Scientist: The target is a LytTR family transcriptional regulator from Limosilactobacillus, a protein with a DNA-binding domain. The binder is a nanobody of 119 residues, and each chain is numbered straight through from its first residue.
Target: MNVNFSNILYISTTKFPHKLKIVTSNGQGEFSGDIKTIEQNYPLFFKASQSSLINLQNVETINTKKRLIKFSNNDYLKYSRSRSKELNNLYKSSQ
Starting nanobody: EVQLLESGGGLVQPGGSLRLSCAASGRTSGIFIMAWFRQAPGKERELVSEISDDGITNYADSVKGRFTISRDNSKNTLYLQMNSLKPEDTAVYYCNALELSDDKLSEYWGQGTLVTVSS

Backbone model:
């Protein structure tokens, strides 16, 4: 399986400290890391909350009332209230 | 496993230009972001620019308009064109690659190449 940036949906925390989940259009994996470090080093990802980074290319819909992001694989992530304005502005620009 | 080798650093006068190269070798098919970082003496390493495998770029504010990142996927080579160089650009420049393979995300770093901009 070839991996490219457009196939990556999101990175999120797990129940284990310093263990992150990466979800792609074709599957998912786990790796050691922290959201803050990845955000700092790779700002091509958008920080949706303290627990998640997303690829804006793969946002299917946003429900602003519930603060939910839907991805093409039918997964949902909740985004933080403090991120609402920036997320909605960037999503509207990409439409 | 991925190996990264930088080249193109050197000594240049303010206002000058340099082009950095980074050749990636080994298992490169899972690389989806490549980046340039730099570290000046006594400072933390900072992101200079990044590029995705499909060409999406990002630049630090301090280098926008002066530096251009590019990638040749057929050669697995990353470039940084640095124009209008300033003394504050003096640093060791590091190539970086982010790879996903076998459901494991891995980060690779080059050894660095020194850029000195002397006034």
């Amino acid at each position: 399986m070839n991996v490219n940036f457009s196939n990556i949906l999101y990175i999120s925390t797990t129940k284990f400290p310093h263990k992150l989940k990466i979800v792609t259009s074709n599957g998912q994996g786990e790796f050691s890391g922290d959201i803050k470090t990845i955000e700092q080093n790779y700002p091509l990802f958008f920080k949706a909350s303290q627990s998640s980074l997303i690829n804006l290319q793969n946002v299917e819909t946003i429900n602003t009332k519930k603060r939910l992001i839907k991805f093409s694989n039918n997964d949902y992530l909740k985004y933080s209230r403090s991120r609402s304005k920036e997320l909605n502005n960037l999503y509207k620009s990409s439409q | 496993e991925v190996q990264l080798l930088e080249s193109g650093g050197g000594l240049v006068q303010p206002g000058g230009s340099l082009r950095l190269s980074c050749a990636a070798s080994g298992r490169t098919s899972g690389i989806f972001i490549m980046a340039w970082f730099r570290q000046a003496p006594g400072k933390e390493r900072e992101l200079v620019s990044e590029i995705s495998d499909d060409g999406i770029t990002n630049y630090a504010d301090s280098v926008k308009g002066r530096f251009t990142i590019s990638r040749d996927n057929s050669k697995n080579t990353l470039y940084l064109q640095m124009n209008s160089l300033k003394p504050e650009d003096t640093a060791v420049y590091y190539c970086n690659a982010l790879e996903l393979s076998d459901d494991k995300l891995s980060e690779y770093w080059g050894q660095g190449t020194l850029v000195t901009v002397s006034s």
Where does the nanobody sit, and how far can we trust the picture?

Colleague: It covers the target's N-terminal stretch around Asn2 to Ile8, the strand residues Ile22 and Glu30 to Phe31, and a loop from Tyr42 to Phe45. That surface is largely greasy and aromatic, with exposed backbone near Asn4 and Phe5. In the nanobody, CDR1 and CDR2 face the N-terminal stretch, CDR2 also reaches the loop, and CDR3 spans the strands and Tyr42. Both the structures and the effects on binding are a prediction model's presumably reasonable guesses, not measurements.

Scientist: The first candidate is p.Leu105Thr, in CDR3. How does it compare with the start?

Colleague: It is predicted to weaken binding greatly, so the start remains the working design. Leu105 lies against the target's Phe31, while Thr105 has no reliably modelled position. Threonine is smaller and more polar, so it probably offers that ring less greasy surface.

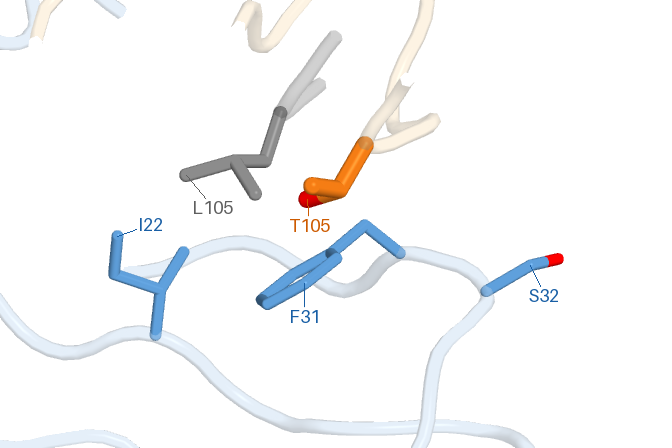
Close-up of p.Leu105Thr, with the old side chain in gray, the new one in orange and the target's Ile22, Phe31 and Ser32 in blue. Throughout, dashed lines are the polar contacts of just the one model drawn; the discussion ignores those that don't recur across predictions.

Scientist: The next candidate pairs p.Asp53Tyr in CDR2 with p.Leu105Val in CDR3. What does the pair do?

Colleague: Together they are predicted to strengthen binding, and both enter the working design. Asp53 touches the target's Asn4, and its side chain hydrogen-bonds to the backbone of Phe5. Tyr53 instead hydrogen-bonds to Asn2 and rests on Asn2 and Val3. Val105 keeps Phe31, adds Ile22 and gains a backbone-to-backbone hydrogen bond with Glu30. Valine probably suits this spot by staying greasy in a compact form, but the pair doesn't show which mutation helps.

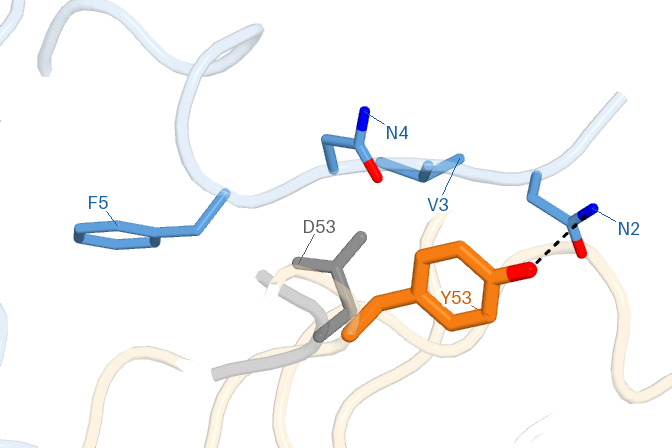
Close-up of p.Asp53Tyr with the target's Asn2, Val3, Asn4 and Phe5.

Scientist: On that design, consider p.Glu50Val plus p.Asn58Tyr, both in CDR2 and facing the target's 42-to-44 loop.

Colleague: This candidate is expected to help, and both mutations are carried forward. Glu50 touches the target's Tyr42, Pro43 and Leu44, and its side chain hydrogen-bonds to the backbone of Leu44. Val50 gives up that bond but still covers Tyr42 and Leu44. Asn58 only grazes the loop, whereas Tyr58 settles against Pro43. Greasy and aromatic side chains plausibly match this loop better than a charged and a polar one, though the two effects can't be separated.

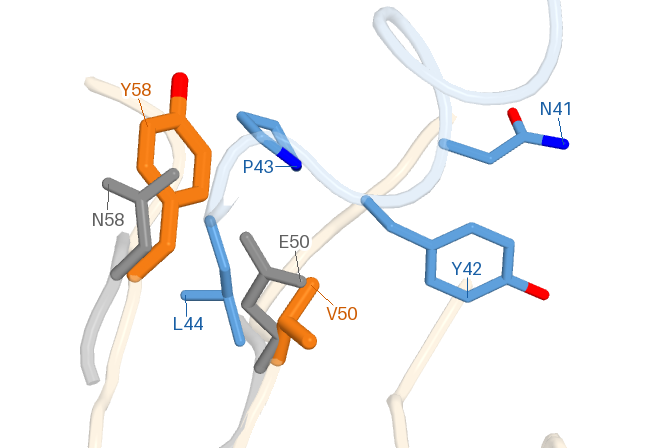
Close-up of p.Glu50Val and p.Asn58Tyr with the target's Asn41, Tyr42, Pro43 and Leu44.

Scientist: What about p.Phe32Tyr in CDR1 plus p.Leu98Ala in CDR3?

Colleague: That pair is predicted to diminish binding greatly, so the working design stands. Phe32 sits among the target's Val3, Ile8 and Ile22; Tyr32 loses Ile22. Leu98 bridges Phe31 and Tyr42, and Ala98 keeps only Tyr42. Alanine is probably too small to span both rings, but the tyrosine may share the blame.

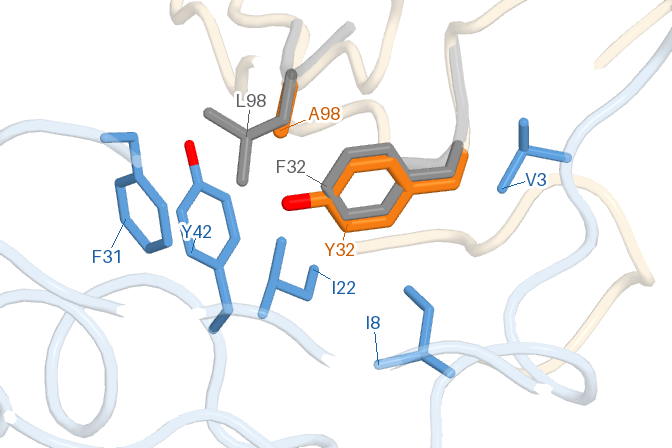
Close-up of p.Phe32Tyr and p.Leu98Ala with the target's Val3, Ile8, Ile22, Phe31 and Tyr42.

Scientist: Now a single mutation in CDR2, p.Tyr53Ala. Does the working design need that tyrosine?

Colleague: Apparently not much: binding is predicted to stay about the same, and the mutation is not adopted. Tyr53 hydrogen-bonds to the target's Asn2 and lies against it. Ala53 loses both contacts and touches Met1, while the backbone of the binder's Ser29 gains a hydrogen bond with the backbone of Asn2. The tyrosine's contacts are probably worth little here.

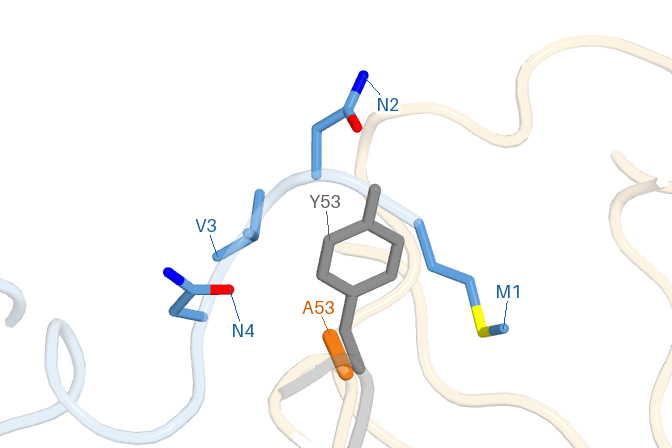
Close-up of p.Tyr53Ala with the target's Met1, Asn2, Val3 and Asn4.

Scientist: And p.Tyr53Asp, which puts the starting residue back at that position?

Colleague: It is predicted to boost binding, and Asp53 joins the working design. It contacts the target's Val3 and Asn4, and its side chain hydrogen-bonds to the backbone of Asn4 and Phe5. A short, charged side chain probably suits this exposed backbone better than a large ring. The result also hints that Leu105Val, rather than Asp53Tyr, carries the earlier gain, although the surroundings have changed since then.

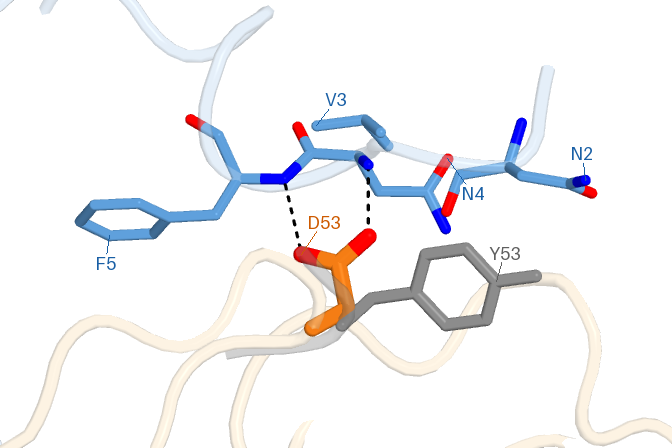
Close-up of p.Tyr53Asp with the target's Asn2, Val3, Asn4 and Phe5.

Scientist: How does p.Ser52Trp plus p.Tyr58Ile fare, again in CDR2?

Colleague: It is expected to hurt badly, and the working design is unchanged. Ser52 sits against the target's Phe5 and Tyr58 against Pro43, but neither replacement has a dependable modelled position. Tryptophan is far bulkier than serine and may not fit, yet losing the tyrosine ring could matter too.

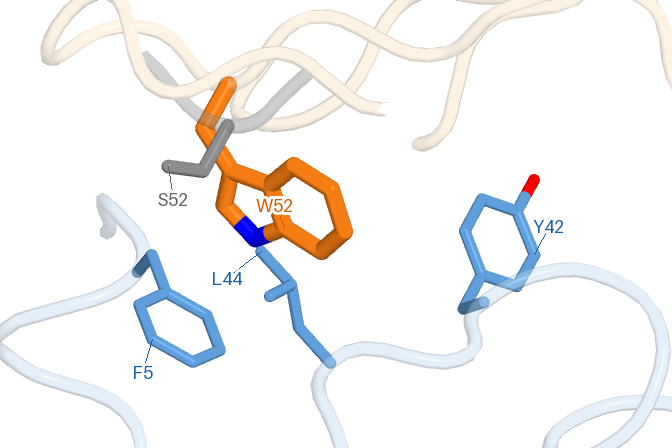
Close-up of p.Ser52Trp with the target's Phe5, Tyr42 and Leu44.

Scientist: Next is p.Asp53Tyr plus p.Leu98Phe, one in CDR2 and one in CDR3.

Colleague: Binding is predicted to weaken greatly, so neither is kept. Asp53 has its bonds to the target's Asn4 and Phe5 backbone, and Leu98 its contacts with Phe31 and Tyr42; both new side chains are placed too uncertainly to read. Tyr53 is tolerable in an earlier working design, so the larger Phe98 may contribute much of the loss, but the pair can't prove it.

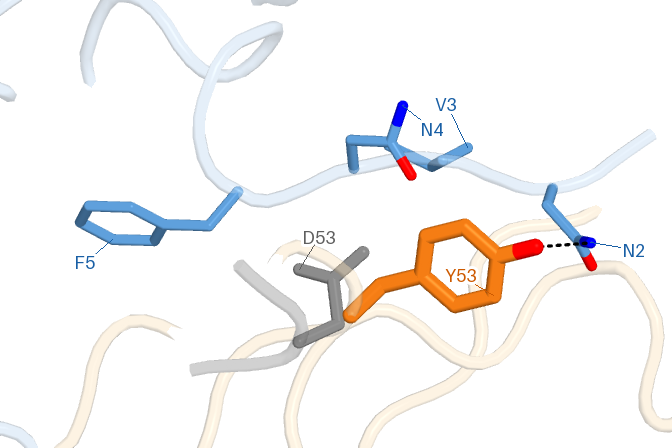
Close-up of p.Asp53Tyr with the target's Asn2, Val3, Asn4 and Phe5.

Scientist: What if the CDR2 tyrosine becomes lysine and the CDR3 leucine becomes valine: p.Tyr58Lys plus p.Leu98Val?

Colleague: That is predicted to diminish binding greatly, and the working design stays put. Lys58 still touches the target's Pro43, as Tyr58 does. Val98 keeps Tyr42 but loses Phe31, and the binder's Val105 loses its backbone bond with Glu30. The shorter valine probably covers too little, though the charged lysine may also cost something.

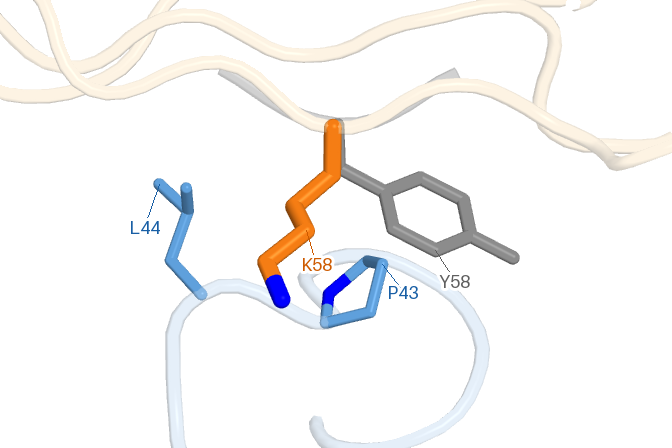
Close-up of p.Tyr58Lys with the target's Pro43 and Leu44.

Scientist: And p.Ser52Gly plus p.Asp54Glu, two close neighbours in CDR2?

Colleague: Little changes: predicted binding is about level, and the working design is kept. Ser52 rests on the target's Phe5, while Gly52 makes only slight contact with Phe5 and Leu44. Asp54 touches Val3 and Phe5; Glu54 holds no lasting contact. The binder's Ser29 gains contacts with Asn2 and Val3, which may offset those losses.

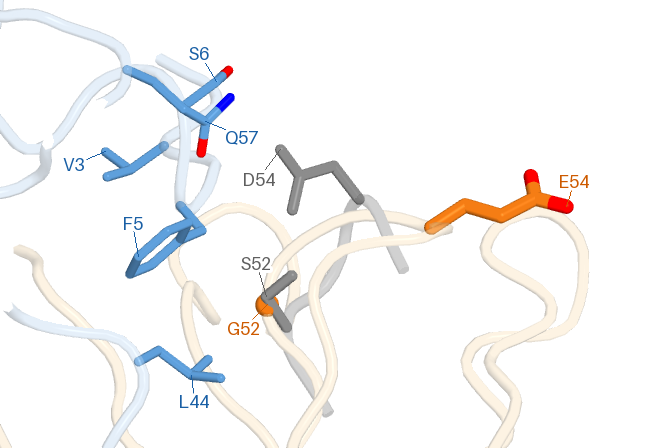
Close-up of p.Ser52Gly and p.Asp54Glu with the target's Val3, Phe5, Ser6, Leu44 and Gln57.

Scientist: Consider p.Asp53Ser in CDR2 plus p.Val105Phe in CDR3.

Colleague: The pair is expected to hurt badly and is set aside. Ser53 still hydrogen-bonds to the target's Asn4 and to the backbone of Phe5, but loses Asp53's packing against Val3 and Asn4. Phe105 still covers Ile22 and Phe31, yet the backbone bonds from the binder's Asp103 and Val105 to Glu30 disappear. The bulkier ring may disturb CDR3, but the serine's share is unknown.

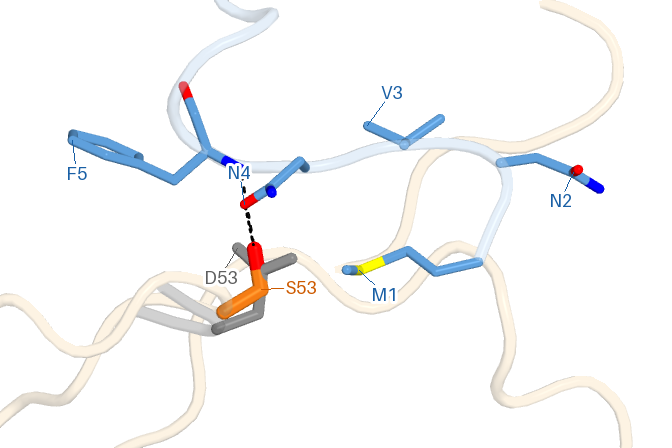
Close-up of p.Asp53Ser with the target's Met1, Asn2, Val3, Asn4 and Phe5.

Scientist: A single mutation in CDR1 now: p.Phe32Thr.

Colleague: It is predicted to weaken binding greatly, so Phe32 remains. Phe32 nestles among the target's Asn4, Phe5 and Ile8. Thr32 keeps Phe5 and its side chain hydrogen-bonds to the backbone of Val3, but it loses Asn4 and Ile8. The new bond probably can't replace the greasy surface of the ring.

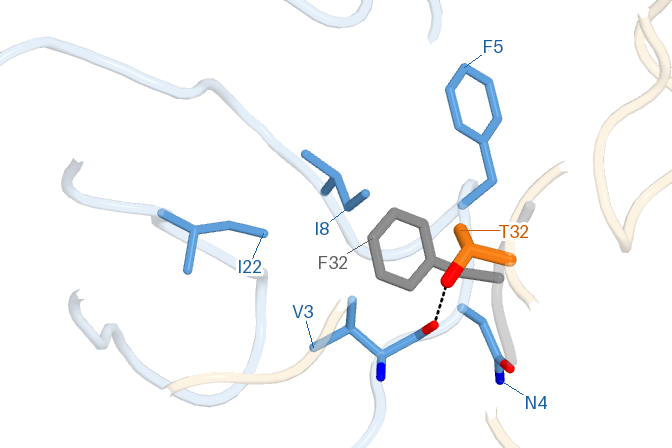
Close-up of p.Phe32Thr with the target's Val3, Asn4, Phe5, Ile8 and Ile22.

Scientist: How about p.Ile31Tyr in CDR1 plus p.Asn96Ile in CDR3?

Colleague: This one is predicted to weaken binding, by a plain rather than a large margin, and is not adopted. Ile31 has only a glancing contact with the target's Asn4, and Tyr31 has no steady one. Asn96 hydrogen-bonds to Tyr42 and packs against it; Ile96 keeps just the packing. Isoleucine's side chain can't hydrogen-bond, which probably matters here, though Tyr31 isn't ruled out.

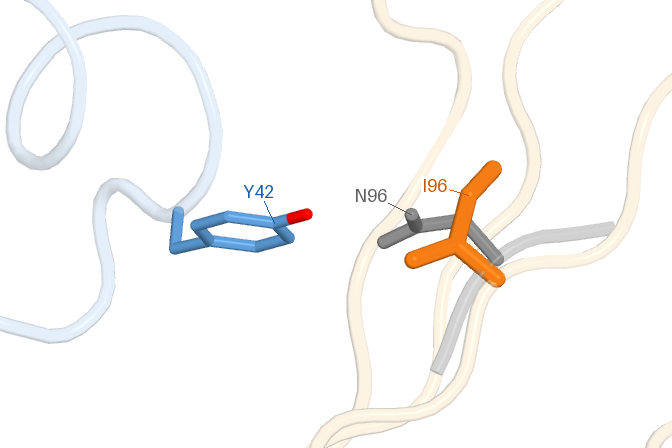
Close-up of p.Asn96Ile with the target's Tyr42.

Scientist: What does p.Val105Leu do by itself, restoring the starting leucine in CDR3?

Colleague: It is predicted to diminish binding greatly, and Val105 stays. Both side chains cover the target's Ile22 and Phe31, but with Leu105 the backbone bond to Glu30 is gone and the binder's Leu98 no longer reaches Phe31. The longer leucine probably fits this working design less well.

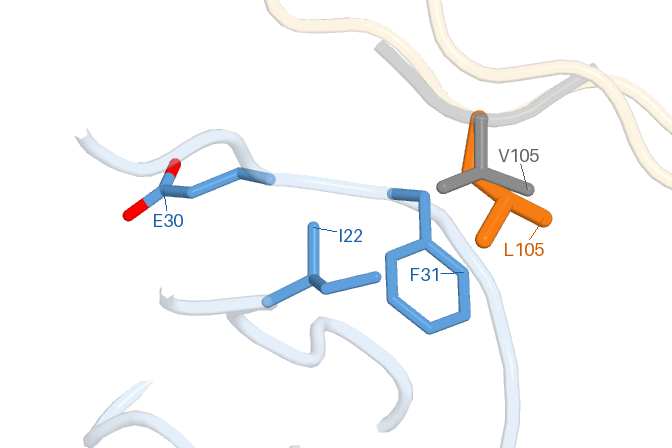
Close-up of p.Val105Leu with the target's Ile22, Glu30 and Phe31.

Scientist: And the small trim p.Ile56Val in CDR2?

Colleague: Binding is predicted to hold roughly steady, and the working design keeps its isoleucine. Ile56 lies against the target's Phe5; Val56 has only light contact with Phe5, Leu44 and Gln57. Both are greasy and close in size, which probably explains the tolerance.

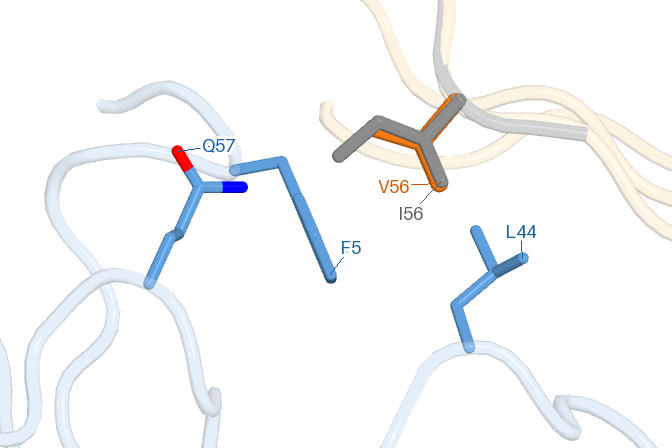
Close-up of p.Ile56Val with the target's Phe5, Leu44 and Gln57.

Scientist: Consider p.Ser52Tyr plus p.Tyr58Phe, both in CDR2.

Colleague: Together they are expected to hurt badly, so neither is carried forward. Taken alone, the new contacts look good: Tyr52 covers the target's Phe5 and Leu44 and its side chain hydrogen-bonds to the backbone of Leu44, while Phe58 still meets Pro43. However, the binder's Val50 and Asn96 lose packing on Tyr42, and Ile56 loses Phe5. A bulky residue at 52 may push its neighbours aside, but the contacts don't settle it.

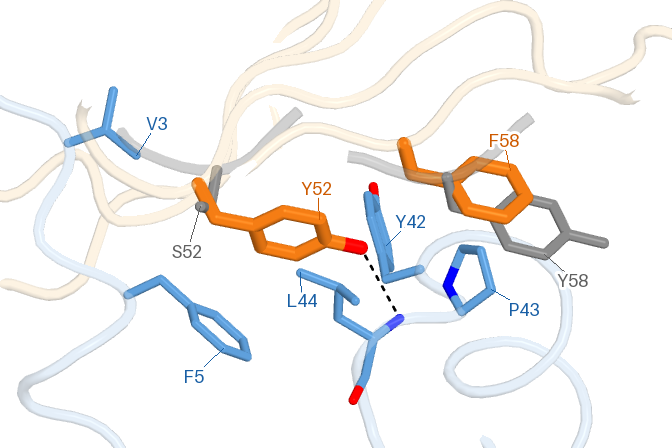
Close-up of p.Ser52Tyr and p.Tyr58Phe with the target's Val3, Phe5, Tyr42, Pro43 and Leu44.

Scientist: What of p.Asp54Ala in CDR2 plus p.Leu98Phe in CDR3?

Colleague: Predicted binding drops greatly, and the working design holds. Ala54 loses Asp54's contacts with the target's Val3 and Phe5. Phe98 still touches Phe31 and Tyr42, just as Leu98 does, so its own contacts don't explain the drop. Its larger ring may crowd the surroundings, since the binder's Asn96 loses packing on Tyr42, but Ala54 may contribute.

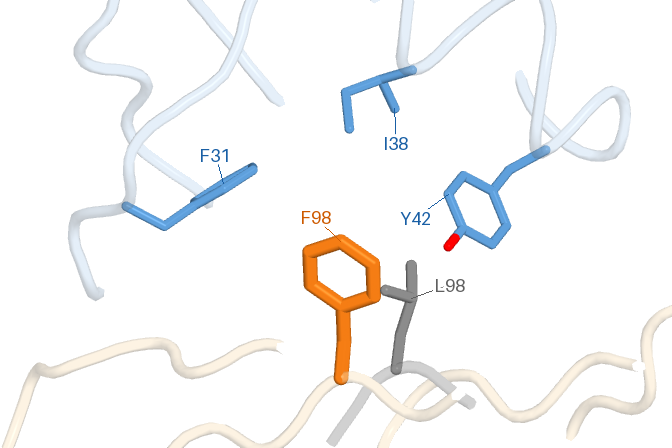
Close-up of p.Leu98Phe with the target's Phe31, Ile38 and Tyr42.

Scientist: So which design comes out on top, and how does it differ from the start?

Colleague: The best is the working design that has stood since Asp53 returned. It differs from the start by p.Glu50Val + p.Asn58Tyr + p.Leu105Val, and is predicted to bind far better.
Final design: EVQLLESGGGLVQPGGSLRLSCAASGRTSGIFIMAWFRQAPGKERELVSVISDDGITYYADSVKGRFTISRDNSKNTLYLQMNSLKPEDTAVYYCNALELSDDKVSEYWGQGTLVTVSS

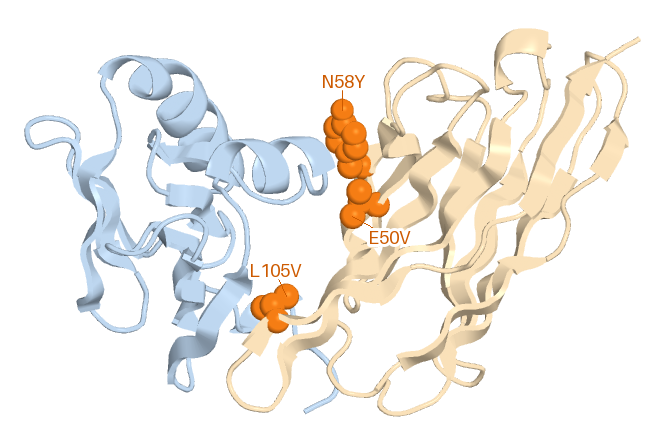
The whole final complex, with the target in pale blue, the binder in pale orange and the side chains that differ from the start as orange spheres.

Scientist: What does this target want from a binder, then?

Colleague: The predictions favor matching greasy surface with well-sized greasy side chains, and using polar ones where they have a partner.

In CDR1, they favor an aromatic, nonpolar Phe32 against the target's N-terminal stretch. Threonine alone costs a lot; tyrosine is tested only alongside Leu98Ala, so its own effect is open.

In CDR2, Asp53 suits the exposed backbone of the target's Asn4 and Phe5, and does better than tyrosine in the direct swap. Position 52 seems to want something small: glycine appears tolerable, while both candidates with a bulky aromatic there do badly, each alongside a change at 58. Val50 and Tyr58 arrive together as a favorable pair for the Tyr42-to-Leu44 loop, and no candidate isolates either. Position 56 accepts valine or isoleucine.

In CDR3, Val105 is the clearest choice: going back to leucine alone is costly, and the threonine and phenylalanine candidates also fare poorly. Leu98 looks well sized for Phe31 and Tyr42, since alanine, valine and phenylalanine all appear in losing pairs. Asn96 is worth keeping for its hydrogen bond to Tyr42, with some doubt because Ile31 changes at the same time.

The main things to avoid are bulk at 52, polar or oversized replacements at 105, and judging a mutation by its own contacts alone. Several losing candidates keep or even add contacts at the mutated position while neighbouring ones disappear.